Design review of a minibinder against lysozyme

The binder covers a surface toward the C-terminal end of lysozyme, formed by short helices and the loops beside them. The patch is rich in arginine and lysine, mixed with acidic residues and some nonpolar side chains. The 94-residue minibinder meets it with helices 1 and 4.

Target sequence: MKTSGEGIALIKKFEGCKLDAYRCSADVWTIGFGTTKGVKEGDACTQDEAEALLADDLYKFEKIIHKQINVPLKQNEFDALVSWVYNLGGGNLKESTLLRRINDNTDSSRGDIPHQIKRWNRAGGKVLDGLIRRREAEALLWQGREWDHV

Starting binder sequence: NLSDKEKDEVKKKLEKQRIEPEKELLDNYLKFIMSKDKEEKEKYREKAMEANEKLLEVYEKVLKEIDSEFFEKFPEIKEEYEKLLDLKEKLEKQ

The two are predicted to dock like this:
Amino acid sequence: MKTSGEGIALIKKFEGCKLDAYRCSADVWTIGFGTTKGVKEGDACTQDEAEALLADDLYKFEKIIHKQINVPLKQNEFDALVSWVYNLGGGNLKESTLLRRINDNTDSSRGDIPHQIKRWNRAGGKVLDGLIRRREAEALLWQGREWDHV
Amino acid sequence: NLSDKEKDEVKKKLEKQRIEPEKELLDNYLKFIMSKDKEEKEKYREKAMEANEKLLEVYEKVLKEIDSEFFEKFPEIKEEYEKLLDLKEKLEKQ
């Protein structure tokens, strides 16, 4: 399964995009929404190229979801998880109550999933307002609800 | 002094007891950061603070009965408690 345009739109809302190569905080040449593969000083891209790079970069996160999720997903559910894993990583998914609720797939377990998405709102031990908003958007997308107002 | 089985039961009890105040905290905190009206924003800040205090009380009740070996087994619980203290401070400064 591939991330849809709606899933990409959610990721773009919360990720910064730079069209000229820059050094990230880890001192790595970076472009677009966070692409590092093959990037060197002086590289530039268009918005369309940055979006294509993002779609390619999502492949590894799509694979993580495919490997860890044992139940069928709707497109919106998959898109929400791709955004979540893009931001938080596959290690956090693997250890999460979120993963257990998805794979249990009971009515009760599924009812808890939006909350389990939203619980993940920290960076460096601090709750960040931007992560609160992003998790809400991802929880809304998981439920098939409108999220662009967050 | 707690056995591994007793540590597991304490963790399960904590996880069960935190559910409702945690939902309340997240809902009111979101409303706080999204509100543009000063009176609404203050209302939701206060509700988020109340929910955060309920959640702190859940953790503090458990923490009175445990030792440092509990945190070695479940370091995420200490981190969760510290996050709530940090959030309390952040909300008080608003």

All structures and outcomes here are computed predictions, and none has been tested in the laboratory. Each design makes a substitution in the incumbent, the best binder so far, and is judged against it.

The first design, L26R, changes a helix 1 leucine that rests against the target's Lys118. It is a far poorer predicted binder than the start, which remains the incumbent. No reliable binding mode emerges, probably because arginine brings a positive charge to a basic patch where leucine could cover the lysine's hydrocarbon stem.

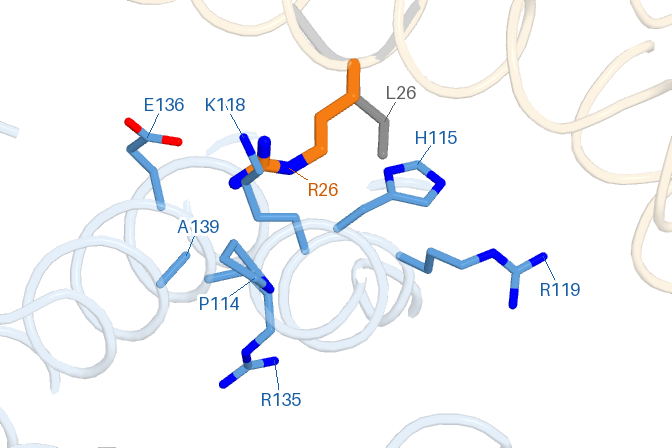
L26R is overlaid on the earlier pose, with the old side chain gray, the new one orange, and target residues including His115, Lys118 and Arg119 blue. Each close-up shows one of several predicted models, with close polar atoms joined by dashes; the text counts only contacts that most of the models share.

M34K replaces a methionine farther along helix 1 that touches the target's Arg133 and Val150. Predicted binding falls sharply, and the substitution is dropped. The binder can no longer be placed with confidence. Lysine is similar to methionine in length, but its charged tip likely suits neither the arginine nor the valine.

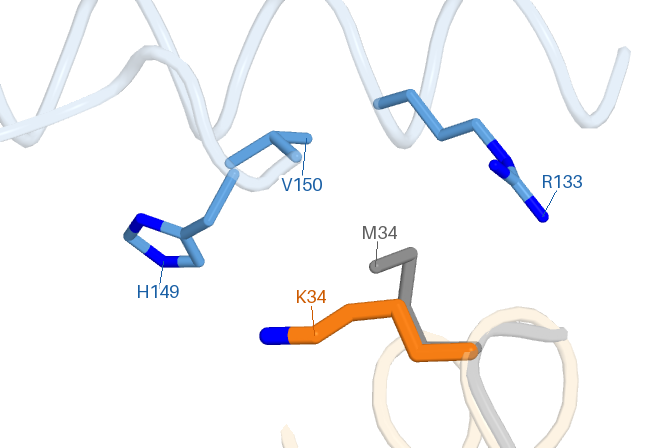
M34K is overlaid on the earlier pose beside target residues Arg133, His149 and Val150.

I33K alters the neighboring isoleucine, which sits against the target's Asp129, Ile132 and Arg133. This too is a much poorer predicted binder, so Ile33 stays. The lysine's contacts are uncertain, but any attraction to Asp129 presumably fails to repay lost nonpolar packing and a like charge near Arg133.

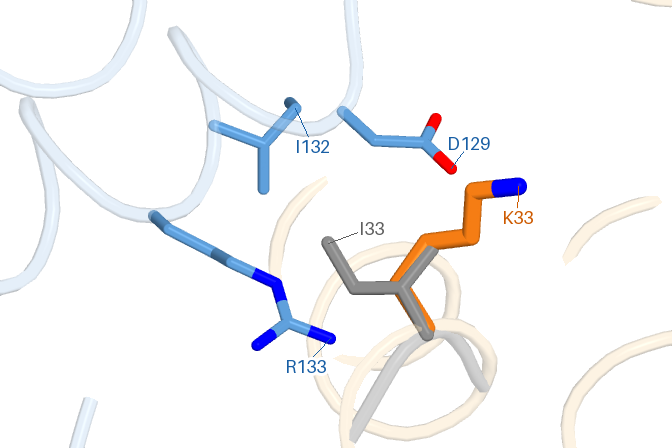
I33K is overlaid on the earlier pose with target residues Asp129, Ile132 and Arg133.

M34S puts serine in place of the methionine that meets the target's Arg133 and Val150. The result is a far poorer predicted binder, and it is set aside. With no dependable placement for either neutral serine or charged lysine, the likely common cause is the loss of methionine's nonpolar bulk.

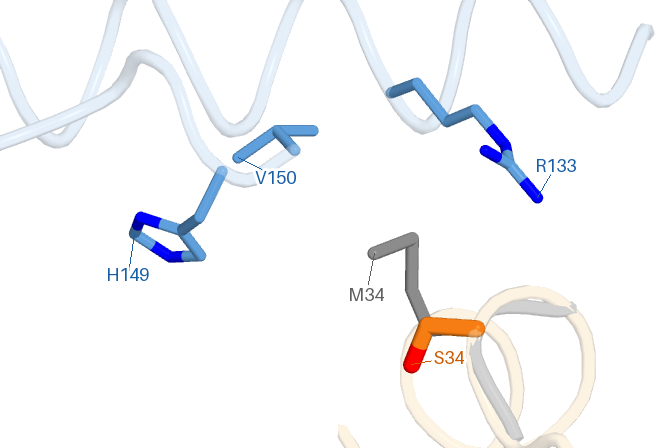
M34S is overlaid on the earlier pose near target residues Arg133, His149 and Val150.

L30H exchanges the helix 1 leucine lying against the target's Ile132 and Glu136. The start is by far the better predicted binder and remains the incumbent. The variant has no well-defined position on the target, perhaps because a flat, polar ring fits against Ile132 less well than leucine does.

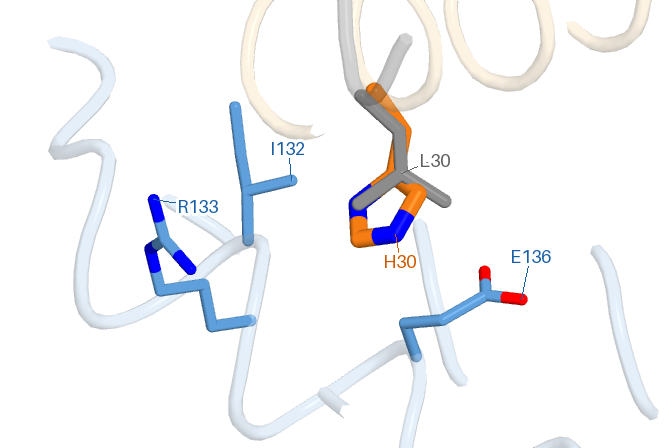
L30H is shown with target residues Ile132, Arg133 and Glu136.

E76R reverses the charge of a helix 4 glutamate that has no consistent contact with the target. This design is a far better predicted binder and becomes the incumbent. Arg76 forms a salt bridge with the target's Glu95 and lies against its Trp120, while the binder's Glu80 gains a salt bridge to the target's Arg119. Arginine can pair with an acid and cover an aromatic ring at once, which probably helps seat helix 4.

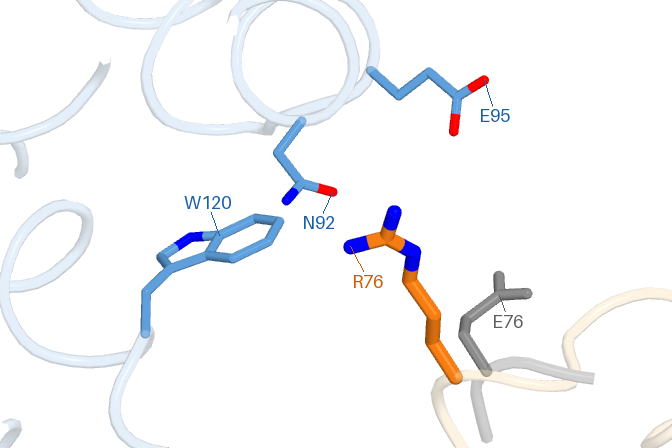
E76R is shown with target residues Asn92, Glu95 and Trp120.

E79D shortens a helix 4 glutamate that has a backbone hydrogen bond with the target's Arg122. Predicted binding is essentially unchanged, and Glu79 is retained. Aspartate keeps the same bond and the same charge, suggesting that side-chain length matters little here.

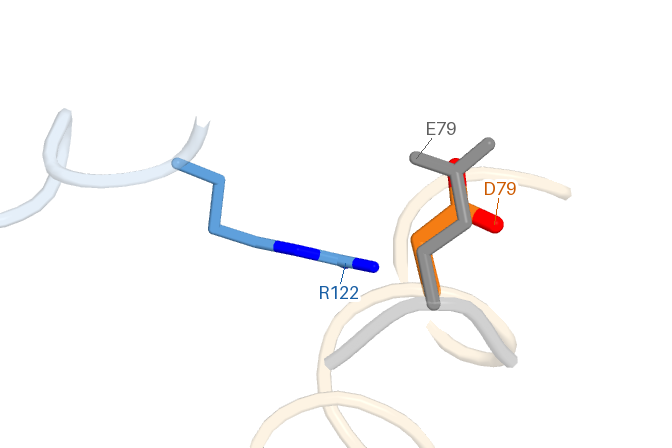
E79D is shown beside the target's Arg122.

E22K changes a helix 1 glutamate that nestles against the target's His115 and Arg119, hydrogen bonding to the first and forming a salt bridge with the second. It gives a poorer predicted binder and is not kept. The binder adopts a different pose, with Lys22 paired to the target's Asp148. Losing the original bonds and facing Arg119 with a like charge plausibly drives the move.

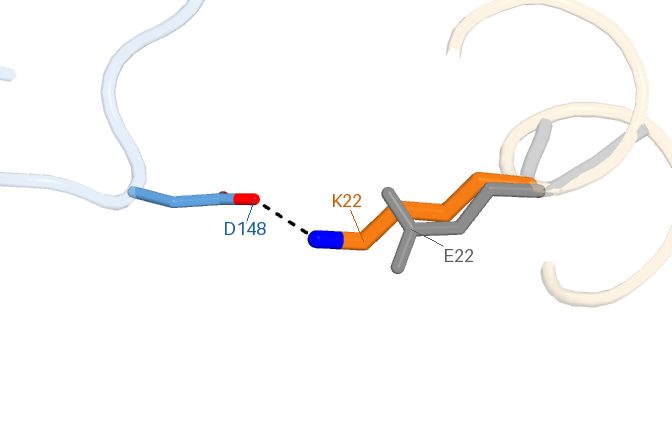
E22K is shown with the target's Asp148, the old binder overlaid on the new pose.

E22H substitutes histidine for the same glutamate, the partner of the target's His115 and Arg119. The design is a much poorer predicted binder, leaving Glu22 in place. No trustworthy complex is obtained. Histidine and lysine both lack the carboxylate, so that group is probably what this site needs.

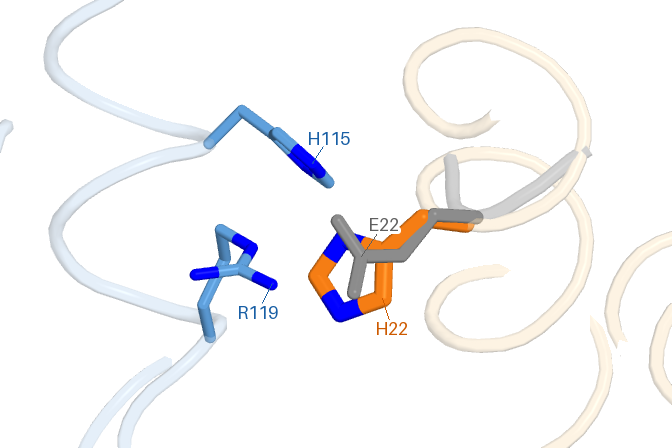
E22H is overlaid on the earlier pose with target residues His115 and Arg119.

I33M swaps the isoleucine touching the target's Asp129, Ile132 and Arg133 for methionine. The incumbent remains the better predicted binder. Met33 reaches the same residues, but the binder's Leu30 loses contact with Ile132. Since methionine and lysine are both long and flexible, isoleucine's compact, branched shape may matter alongside its nonpolar character.

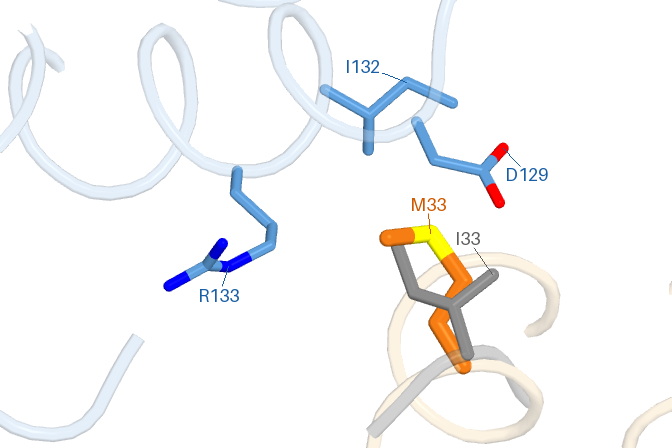
I33M is shown among target residues Asp129, Ile132 and Arg133.

I19D replaces a helix 1 isoleucine that only grazes the target's His115. It yields a better predicted binder and is carried forward with E76R. Aspartate also makes only glancing contact with His115, so the contacts do not explain the gain. A negative charge may simply suit the broadly basic surface.

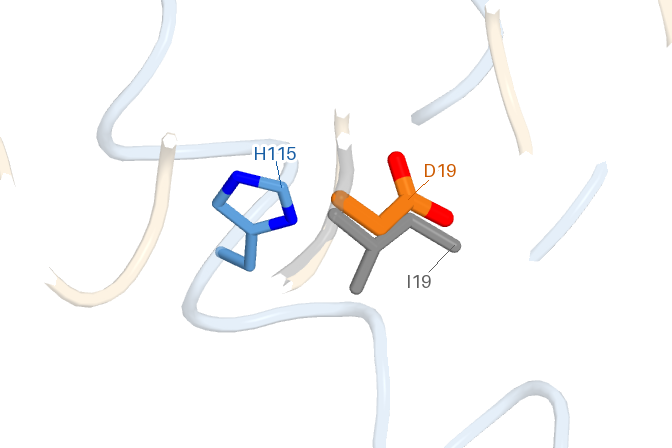
I19D is shown beside the target's His115.

K83G removes a helix 4 side chain that lies against the target's Arg122 and Val127. This is a better predicted binder and takes over as the incumbent. Gly83 makes a backbone-to-backbone hydrogen bond with the target's Gly125, and contacts shift elsewhere. The binder's Asp19, Met34 and Glu80 now touch the target's His115, His149 and Arg122, respectively. Its Glu22 and Leu30 lose their packing against the target's His115 and Arg133, and its Glu79 loses the backbone bond to Arg122. Removing lysine probably relieves crowding and charge repulsion against this target loop.

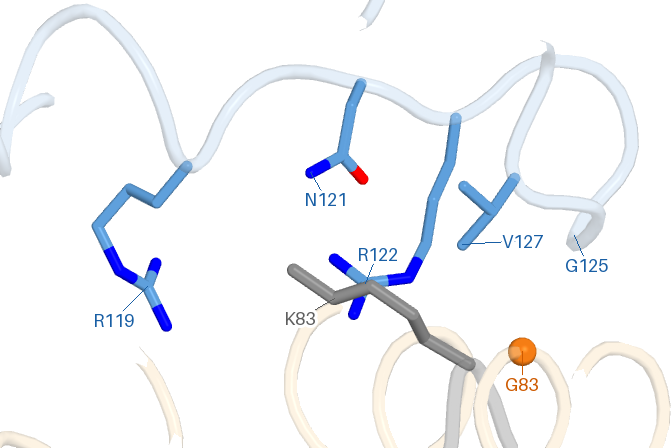
K83G is shown with target residues including Arg122, Gly125 and Val127.

D86N neutralizes a helix 4 aspartate that contacts the target's Lys126. It is neither a better nor a poorer predicted binder, so the incumbent stands. Asparagine keeps the contact, which suggests that the negative charge contributes little.

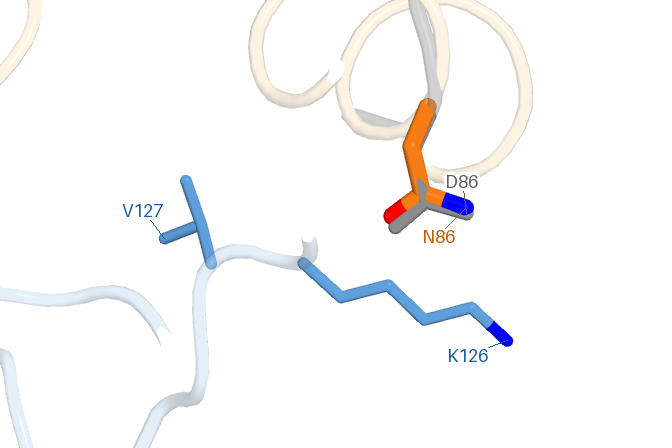
D86N is shown with target residues Lys126 and Val127.

G83D adds an acidic side chain where the binder's backbone bonds to the target's Gly125. A poorer predicted binder results, and glycine is kept. Asp83 touches the target's Arg122 and Val127, and both it and the binder's Glu79 form salt bridges with Arg122. However, the Gly125 bond disappears, as does the packing of the binder's Glu80 and Asp86 against the target's Arg122 and Lys126. Glycine outperforms side chains of either charge, so room for the loop seems to count for more than added salt bridges.

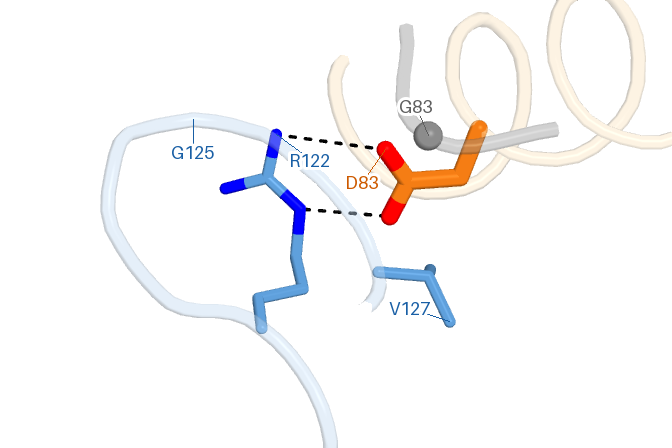
G83D is shown with target residues Arg122, Gly125 and Val127.

K90M replaces a helix 4 lysine that forms a salt bridge with the target's Asp129. Predicted binding stays about level, and the substitution is not adopted. Met90 finds no lasting partner, while the binder's Met34 parts from the target's His149 and its Gly83 loses the bond to Gly125. The salt bridge therefore looks dispensable, and glycine's advantage may owe more to its size than to that hydrogen bond.

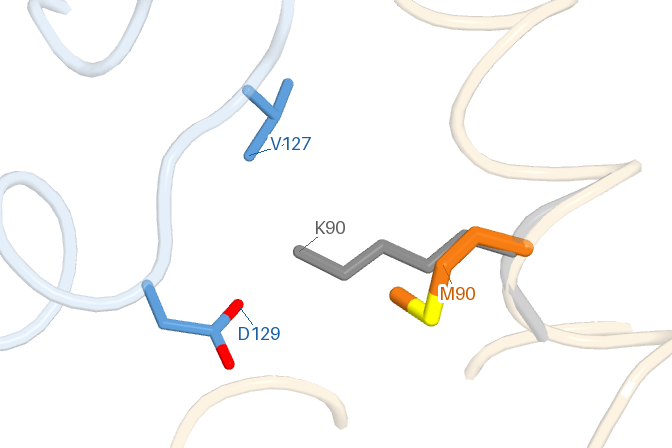
K90M is shown with target residues Val127 and Asp129.

The best design overall is I19D/E76R/K83G, a far better predicted binder than the start, with a confidently modelled interface.

Final binder sequence: NLSDKEKDEVKKKLEKQRDEPEKELLDNYLKFIMSKDKEEKEKYREKAMEANEKLLEVYEKVLKEIDSEFFEKFPRIKEEYEGLLDLKEKLEKQ

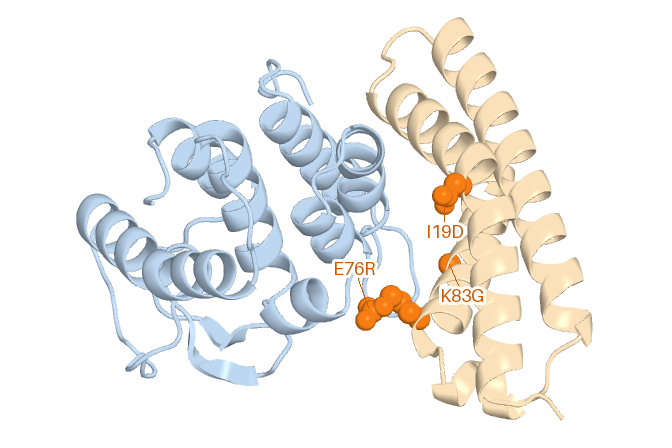
The final complex shows the target in pale blue and the binder in pale orange, with I19D/E76R/K83G marked by orange spheres.

The predictions favor a nonpolar ridge on binder helix 1. Leu26 covers the target's Lys118, Leu30 and Ile33 gather around its Ile132, and Met34 reaches its His149 and Val150. Beside the ridge, they favor an acid at binder position 22 to engage the target's His115 and Arg119, and aspartate over isoleucine at position 19, despite the target's nearby Asp112. The binder's Tyr29 hydrogen bonds to the target's Asp129, though its importance is untested.

On helix 4, the predictions favor glycine at position 83 and arginine at 76. In the final complex Arg76 still lies against the target's Trp120, though without the Glu95 salt bridge, and the binder's Glu80 still pairs with the target's Arg119. Binder positions 79, 86 and 90 each tolerate the substitution tried. The changes to avoid, for predicted binding, are polar or positive residues on the ridge, methionine in place of Ile33, loss of the acid at 22, and a charged side chain crowding the target loop at 83.